Engineer: How does a binder grip a small protein surface where aromatic and aliphatic side chains mingle with polar groups and acids? Our target is a DNA binding domain-containing protein of the excisionase family from Lachnospiraceae, possibly just one domain of it, and the binder is a nanobody.

Target sequence: MNNESYERKPRMEKEVPIWEKYLLTIEEAALYTNVGQNRLAAMLRKPSCSFVLYCGRKKLVKRKELEKYLDENIELD

Starting nanobody: QVQLVESGGGLVQTGDSLRLSCAASGRGFSTLTVGWFRQAPGKERELVAAILGRAEEEYYADFAKGRFTISRDNAKNMLYLRMSSLKPEDTAVYYCAAARNAIGFRRRERYVYWGQGTQVTVSS

Modelled complex:
């Protein structure tokens, strides 16, 4: 669906690539880490979570803190 | 287990274009972070370009921007590097490599699967 708000192709999308973002959505974090969204959501709900940031009603993921956590605590296959 | 095999290297002249291909075998290719590295004689292996996991964002080293294009065909399990405006400085062995996710993708130590390499030589 192309309209004026989408402008052109390639369109001006985000200016910050995912590996440079300070904050990620859960979906972005899942794509970046290959950890499932439901698993990430569960991790974010833990009181001890070091990589969640609340922005109003939504939860965001601190990218560098998630990377550090995964390097130390979760083996990826 | 993923196995990677490069092809398409050769001797070309300054200004020429060349497309490298990397055939991947095994499951899960589309979820991997995949990239091309190169190693010139006496130099360390350096990242040329990468496609970051399922996010599919593309990274290019500064020397590659505007000249090289990385692409992936998940249906065929193929990774490509189209190189244009080649220079003698691009002479190197080019390697296809893959990592389990995008974390630390610029560091070669994160890549767990490697091809044998294909030589690209650019004559003046």
């Amino acid at each position: 669906m192309n309209n004026e708000s989408y402008e052109r192709k390639p369109r001006m999308e985000k200016e910050v690539p995912i590996w440079e973002k300070y904050l990620l959505t859960i979906e972005e974090a899942a794509l970046y880490t290959n950890v499932g969204q439901n698993r990430l959501a569960a991790m974010l709900r833990k009181p001890s979570c070091s990589f969640v940031l609340y922005c109003g009603r939504k939860k965001l993921v601190k990218r560098k803190e998630l990377e550090k956590y995964l390097d130390e605590n979760i083996e990826l296959d | 287990q993923v196995q990677l095999v490069e092809s398409g290297g050769g001797l070309v002249q300054t200004g020429d274009s060349l497309r490298l291909s990397c055939a991947a075998s095994g499951r899960g290719f589309s979820t991997l972070t995949v990239g091309w590295f190169r190693q010139a004689p006496g130099k360390e292996r350096e990242l040329v370009a990468a496609i970051l996991g399922r996010a599919e964002e593309e990274y290019y080293a500064d020397f590659a921007k505007g000249r090289f294009t990385i692409s992936r065909d998940n249906a065929k399990n193929m990774l490509y590097l189209r190189m244009s405006s080649l220079k003698p400085e691009d002479t190197a062995v080019y390697y296809c490599a893959a990592a389990r996710n995008a974390i630390g993708f610029r560091r070669r130590e994160r890549y767990v699967y490697w091809g044998q390499g294909t030589q690209v030589t650019v004559s003046s």

Analyst: It has to cover the greasy groups while leaving the polar ones with partners. The structures and binding effects here are all computed, and however believable, none is measured. Numbering is sequential along each chain, with no antibody scheme.

At the start, the binder's CDR2 loop lies against target P17, I18, W19 and L31. CDR3 covers target W19, Y32, T33, E67 and L70 and forms a salt bridge with D71. CDR1 and CDR3 both offer backbone hydrogen bonds to target N34.

Engineer: The first trial changes F to L at position 105 and R to L at position 106, in CDR3. What happens?

Analyst: The pair is predicted to boost binding, so it becomes the parent sequence, the best design so far. Binder L105 rests on target W19, as F105 did. R106 only grazed W19, and L106 has no lasting contact. Elsewhere, binder A55 gains packing with target L31, E57 with target W19, and N101 with target N34. The loops may settle more closely, though neither mutation can be credited alone.

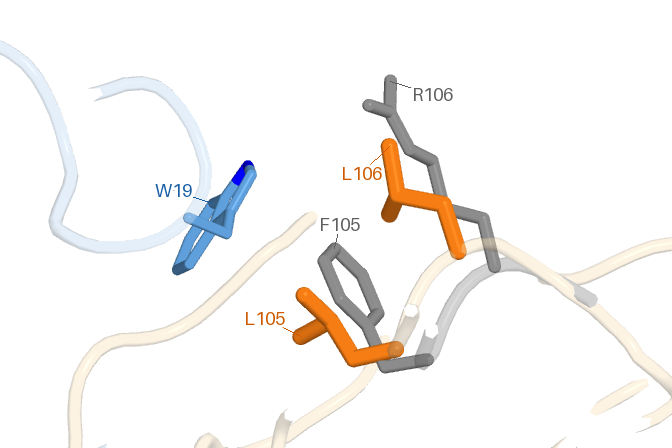
F to L at position 105 and R to L at position 106 near target W19, with old side chains gray, new ones orange and target residues blue. Here and below, any dashes link polar atoms that lie close in one sampled model; the text counts only contacts that most of the models share.

Engineer: What about T to S at position 31 with Y to H at position 59?

Analyst: These are predicted to diminish binding sharply. In the parent sequence, the T31 backbone hydrogen bonds to target N34 and Y59 lies against target W19. The variant has no reliable placement. Histidine may cover the tryptophan less well than tyrosine, but the serine could also contribute.

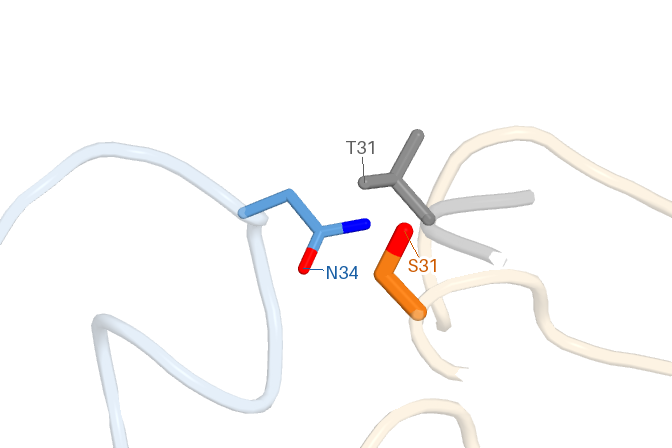
T to S at position 31, with target N34.

Engineer: And N to L at position 101, alone?

Analyst: That is predicted to diminish binding greatly. Binder N101, in CDR3, sits against target T33 and N34, and with leucine no dependable complex emerges. The two side chains are similar in size, which suggests that the polar amide suits these polar neighbours or supports the loop's shape.

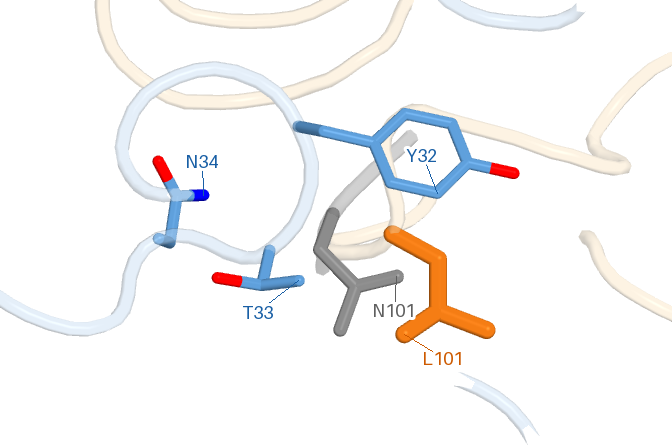
N to L at position 101, with target Y32, T33 and N34.

Engineer: How does R to F at position 110 fare?

Analyst: It is predicted to diminish binding severely. Binder R110, in CDR3, forms the salt bridge with target D71, and the variant cannot be placed with confidence. Phenylalanine offers a carboxylate neither charge nor a hydrogen bond donor, a likely reason for the loss.

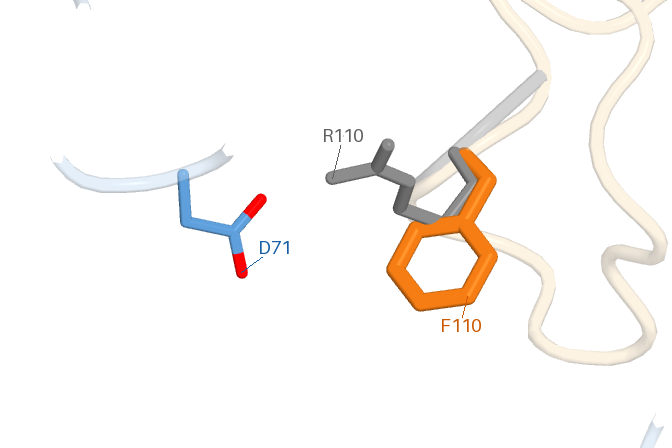
R to F at position 110, with target D71.

Engineer: Suppose we change E to G at position 56 and L to R at position 106.

Analyst: The combination is predicted to diminish binding, though less drastically. Neither binder position holds a steady target contact before or after, so the contacts don't explain it. Glycine might loosen CDR2, or restoring arginine might undo part of the earlier gain.

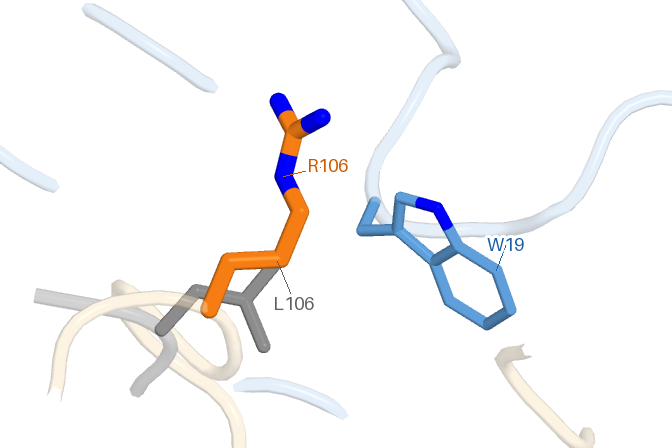
L to R at position 106, with target W19.

Engineer: What does E to Q at position 57 do?

Analyst: This mutation is predicted to boost binding, and it joins the parent sequence. Binder E57, in CDR2, hydrogen bonds to the backbone of target I18 and lies against I18 and W19. Q57 keeps all that and adds target P17, while binder L52 now reaches I18. A neutral amide probably costs less to bury on this hydrophobic patch than a charged carboxylate.

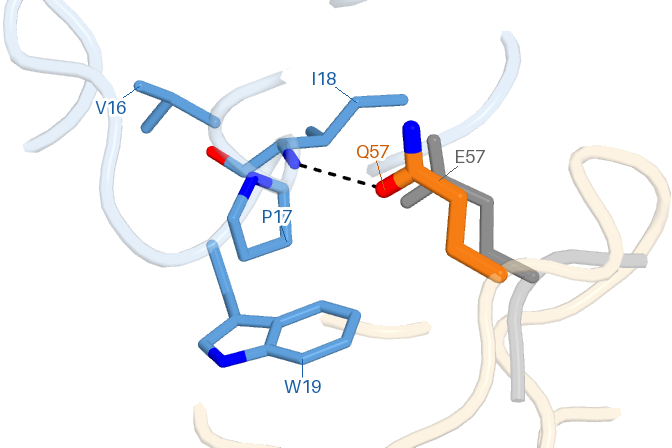
E to Q at position 57, with target V16, P17, I18 and W19.

Engineer: Now take Y to R at position 59 and I to S at position 103.

Analyst: Together they are predicted to diminish binding heavily. Binder Y59 covers target W19, and I103 nestles against target Y32, T33 and E67. The variant's position is uncertain. Both mutations trade hydrophobic packing surface for polar groups, and either could be responsible.

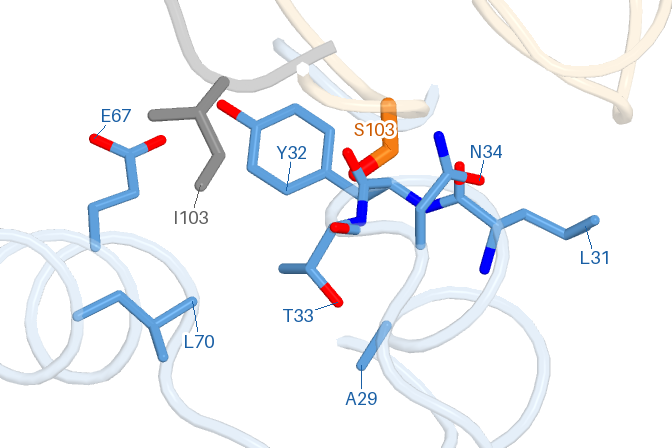
I to S at position 103, with target residues including Y32, T33, E67 and L70.

Engineer: How about L to R at position 105 with R to K at position 110?

Analyst: This trial is predicted to diminish binding steeply, leaving no trustworthy bound structure. Binder L105 contacts target W19, while R110 only brushes target D71 in this parent sequence. Arginine may bring an unwelcome charge to the tryptophan patch, and lysine, though still positive, has less reach toward the acid. The effects aren't separated.

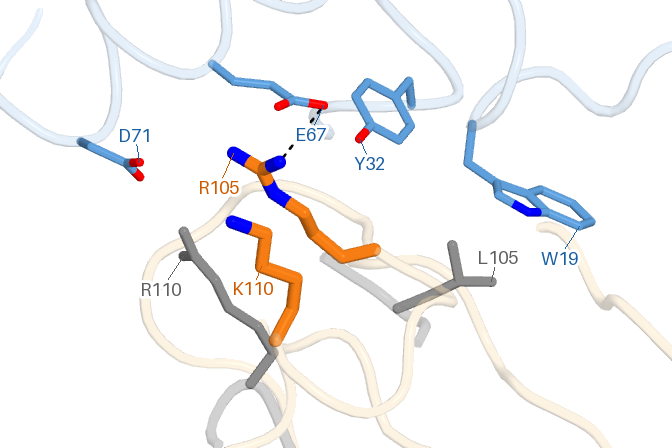
L to R at position 105 and R to K at position 110, with target W19, Y32, E67 and D71.

Engineer: What comes of T to Y at position 31 and L to F at position 52?

Analyst: They are predicted to diminish binding by a wide margin. Binder T31 bonds to target N34 through its backbone, and L52 fits against target I18 and W19. Both replacements are larger, so crowding is plausible, but there is no reliable structure to show where.

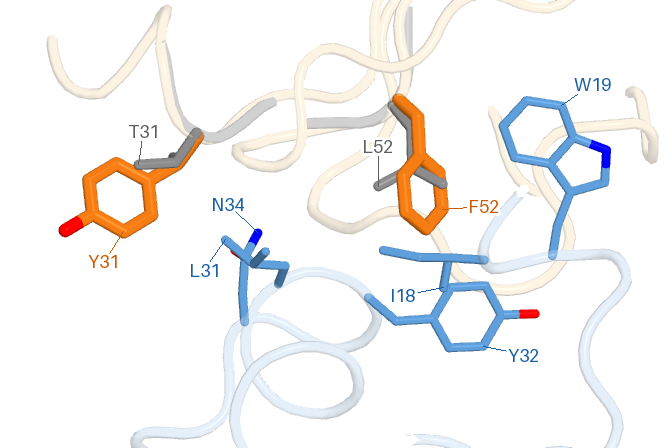
L to F at position 52 and T to Y at position 31, with target I18, W19, L31, Y32 and N34.

Engineer: And T to Y at position 31 with E to F at position 58?

Analyst: This pairing is predicted to boost binding, and both mutations enter the parent sequence. Binder Y31 keeps the backbone hydrogen bond to target N34 and now also leans against that residue. Position 58 only skims target W19, before and after. The added packing may help, as may losing the acid. Since tyrosine is accommodated here, phenylalanine at position 52 becomes the likelier cause of the previous result.

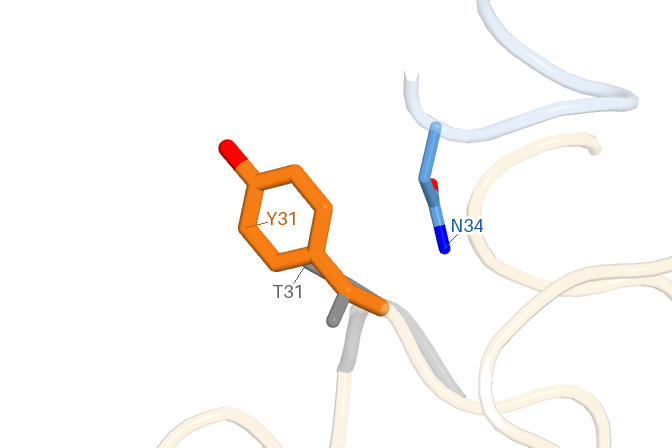
T to Y at position 31, with target N34.

Engineer: Next is A to R at position 55 with R to K at position 100.

Analyst: These are predicted to diminish binding strongly, and no convincing arrangement appears. Binder A55 sits against target L31, where a long, charged arginine may not fit. R100 bonds to target N34 through its backbone, which lysine could in principle preserve, although its side chain may matter in other ways.

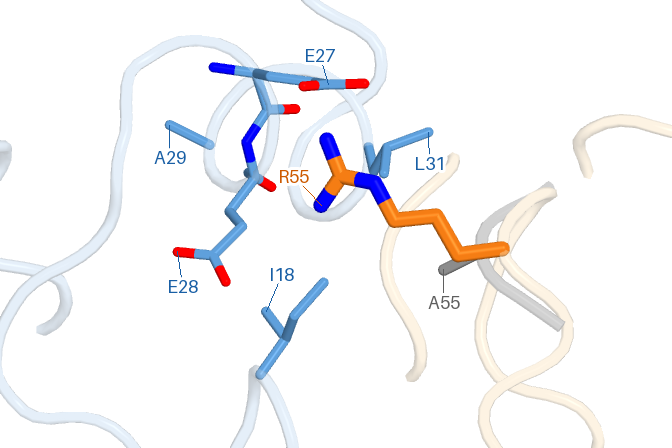
A to R at position 55, with target I18, E27, E28, A29 and L31.

Engineer: What about I to S at position 103 and L to Y at position 106?

Analyst: The two are predicted to diminish binding greatly, with the bound geometry unresolved. Serine lacks the bulk that binder I103 sets against target Y32, T33 and E67, whereas L106 hardly meets target W19. Both trials with this serine fare poorly, which points toward position 103 without isolating it.

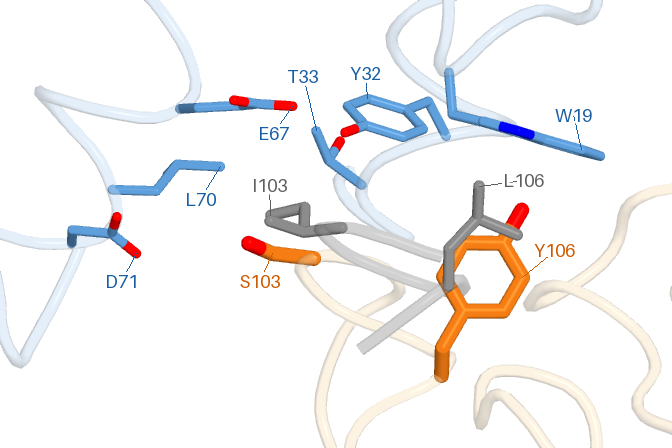
I to S at position 103 and L to Y at position 106, with target residues including W19, Y32, T33 and E67.

Engineer: How do Y to L at position 31 and G to R at position 104 fare?

Analyst: They are predicted to diminish binding sharply. Binder Y31 packs and hydrogen bonds with target N34, and G104 lightly touches target Y32. The variant's contacts can't be assigned. Replacing glycine may crowd or reshape CDR3, and losing the tyrosine ring may add to the cost.

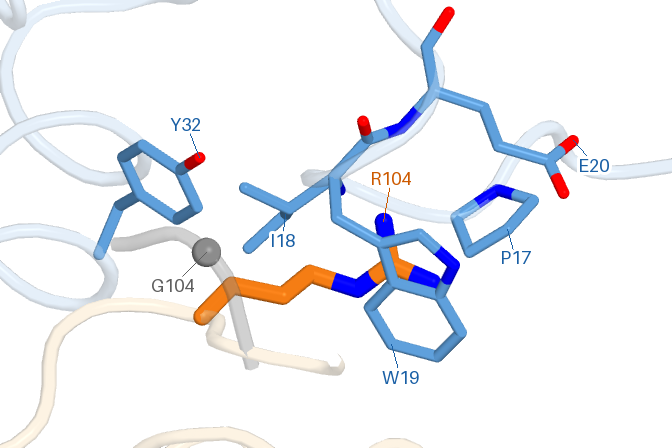
G to R at position 104, with target P17, I18, W19, E20 and Y32.

Engineer: And Y to D at position 59 with L to I at position 106?

Analyst: That combination is predicted to diminish binding severely, with no credible placement. Binder Y59 lies on target W19, which L106 scarcely reaches. Aspartate seems a poor substitute for a ring there. Histidine, arginine and aspartate at position 59 all accompany large losses, though always alongside another mutation.

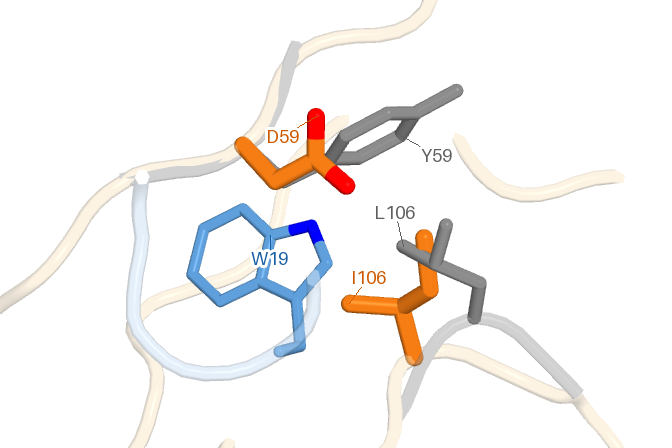
L to I at position 106 and Y to D at position 59, with target W19.

Engineer: What does A to Q at position 55 do by itself?

Analyst: It is predicted to diminish binding heavily. Binder A55 touches target L31, but Q55 finds no stable contact, and binder Y31 also loses its packing against target N34. This spot seems to need a small side chain, which would fit the arginine trial too.

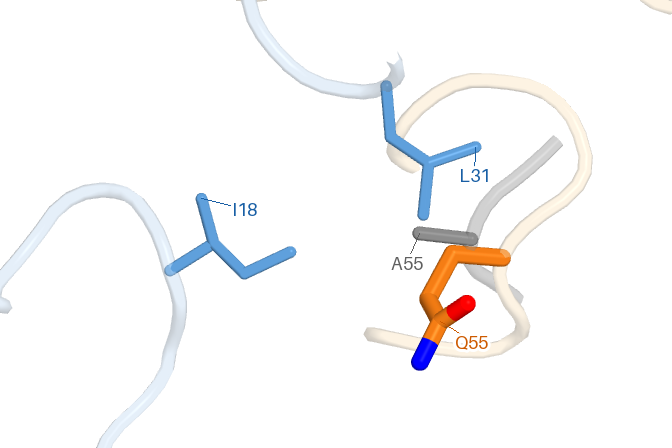
A to Q at position 55, with target I18 and L31.

Engineer: Consider L to M at position 52 and Q to V at position 57.

Analyst: The pair is predicted to diminish binding steeply, and its docking is uncertain. Binder L52 and Q57 share target I18 and W19, with Q57 also meeting P17 and bonding to the I18 backbone. Valine's short side chain cannot hydrogen bond, and flexible methionine may fit less snugly. Either could matter.

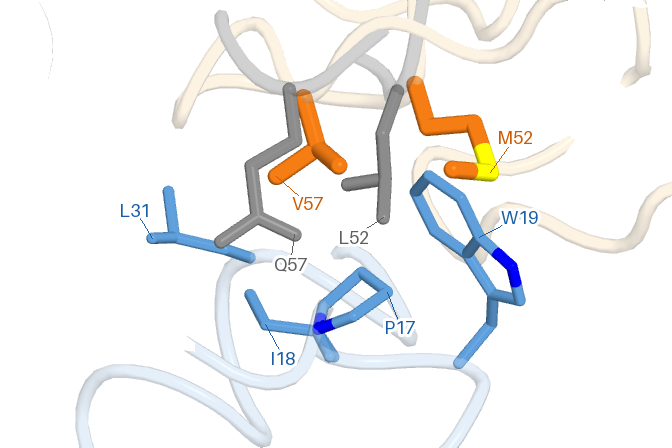
Q to V at position 57 and L to M at position 52, with target P17, I18, W19 and L31.

Engineer: What follows from N to I at position 101 and L to F at position 106?

Analyst: These mutations are predicted to diminish binding greatly, without a dependable complex. Binder N101 lies against target T33 and N34, while L106 is at the fringe of target W19. The result echoes leucine at position 101, suggesting that aliphatic replacements are unsuitable there, though phenylalanine may contribute.

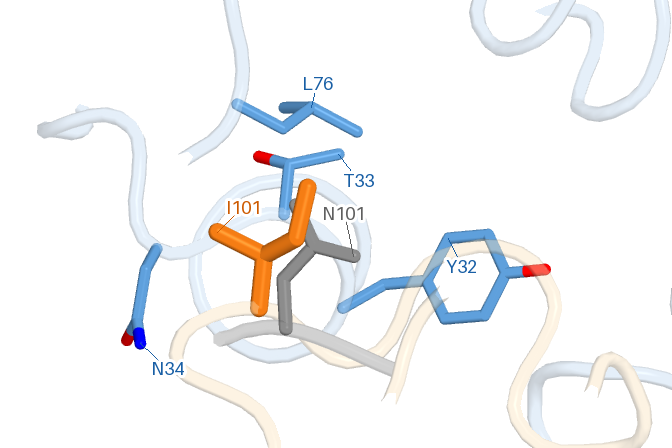
N to I at position 101, with target Y32, T33, N34 and L76.

Engineer: And Q to E at position 57 with L to F at position 105?

Analyst: Restoring these starting residues is predicted to diminish binding strongly. Binder E57 retains the hydrogen bond and packing with target I18 but loses P17 and W19, while F105 still meets W19. The nanobody shifts, parting its L52 from target I18 and its A55 from target L31. This agrees with the earlier gain from glutamine, although position 105 is never changed alone.

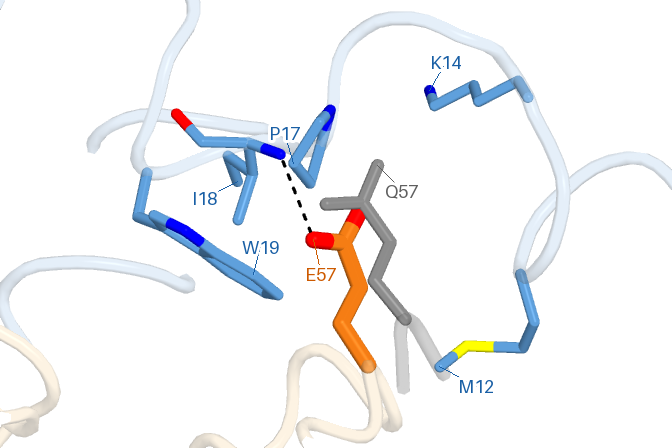
Q to E at position 57, with target M12, K14, P17, I18 and W19.

Engineer: Which design comes out best overall?

Analyst: The one carrying T to Y at position 31, E to Q at position 57, E to F at position 58, F to L at position 105 and R to L at position 106. Together these are predicted to boost binding greatly over the start, with moderate confidence in the modelled interface.

Final nanobody: QVQLVESGGGLVQTGDSLRLSCAASGRGFSYLTVGWFRQAPGKERELVAAILGRAEQFYYADFAKGRFTISRDNAKNMLYLRMSSLKPEDTAVYYCAAARNAIGLLRRERYVYWGQGTQVTVSS

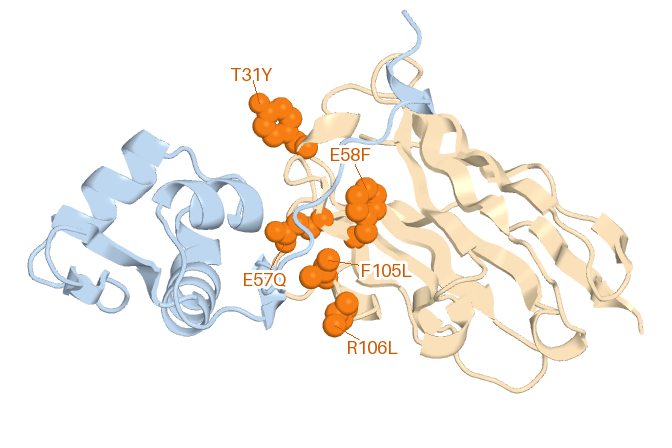
The whole final complex, with the target pale blue, the binder pale orange and side chains that differ from the start as orange spheres.

Engineer: So what does this target want from a binder?

Analyst: The predictions favor uncharged cover for target P17, I18 and W19: leucines at binder positions 52 and 105, tyrosine at 59, and a glutamine at 57 that hydrogen bonds to the target backbone. Beside target L31, where binder R54 also packs, they favor a small alanine at 55.

Along target Y32, T33 and N34, the favored design uses backbone hydrogen bonds from binder Y31, R100 and A102, a polar amide at 101 and hydrophobic bulk at 103. Arginine at 110 complements target D71.

The clearest things to avoid, judging from single mutations, are a long side chain at binder position 55, an acid at 57, a greasy replacement at 101 and an aromatic in place of R110. Paired mutations argue more tentatively against enlarging L52 or G104, shrinking I103 or replacing Y59.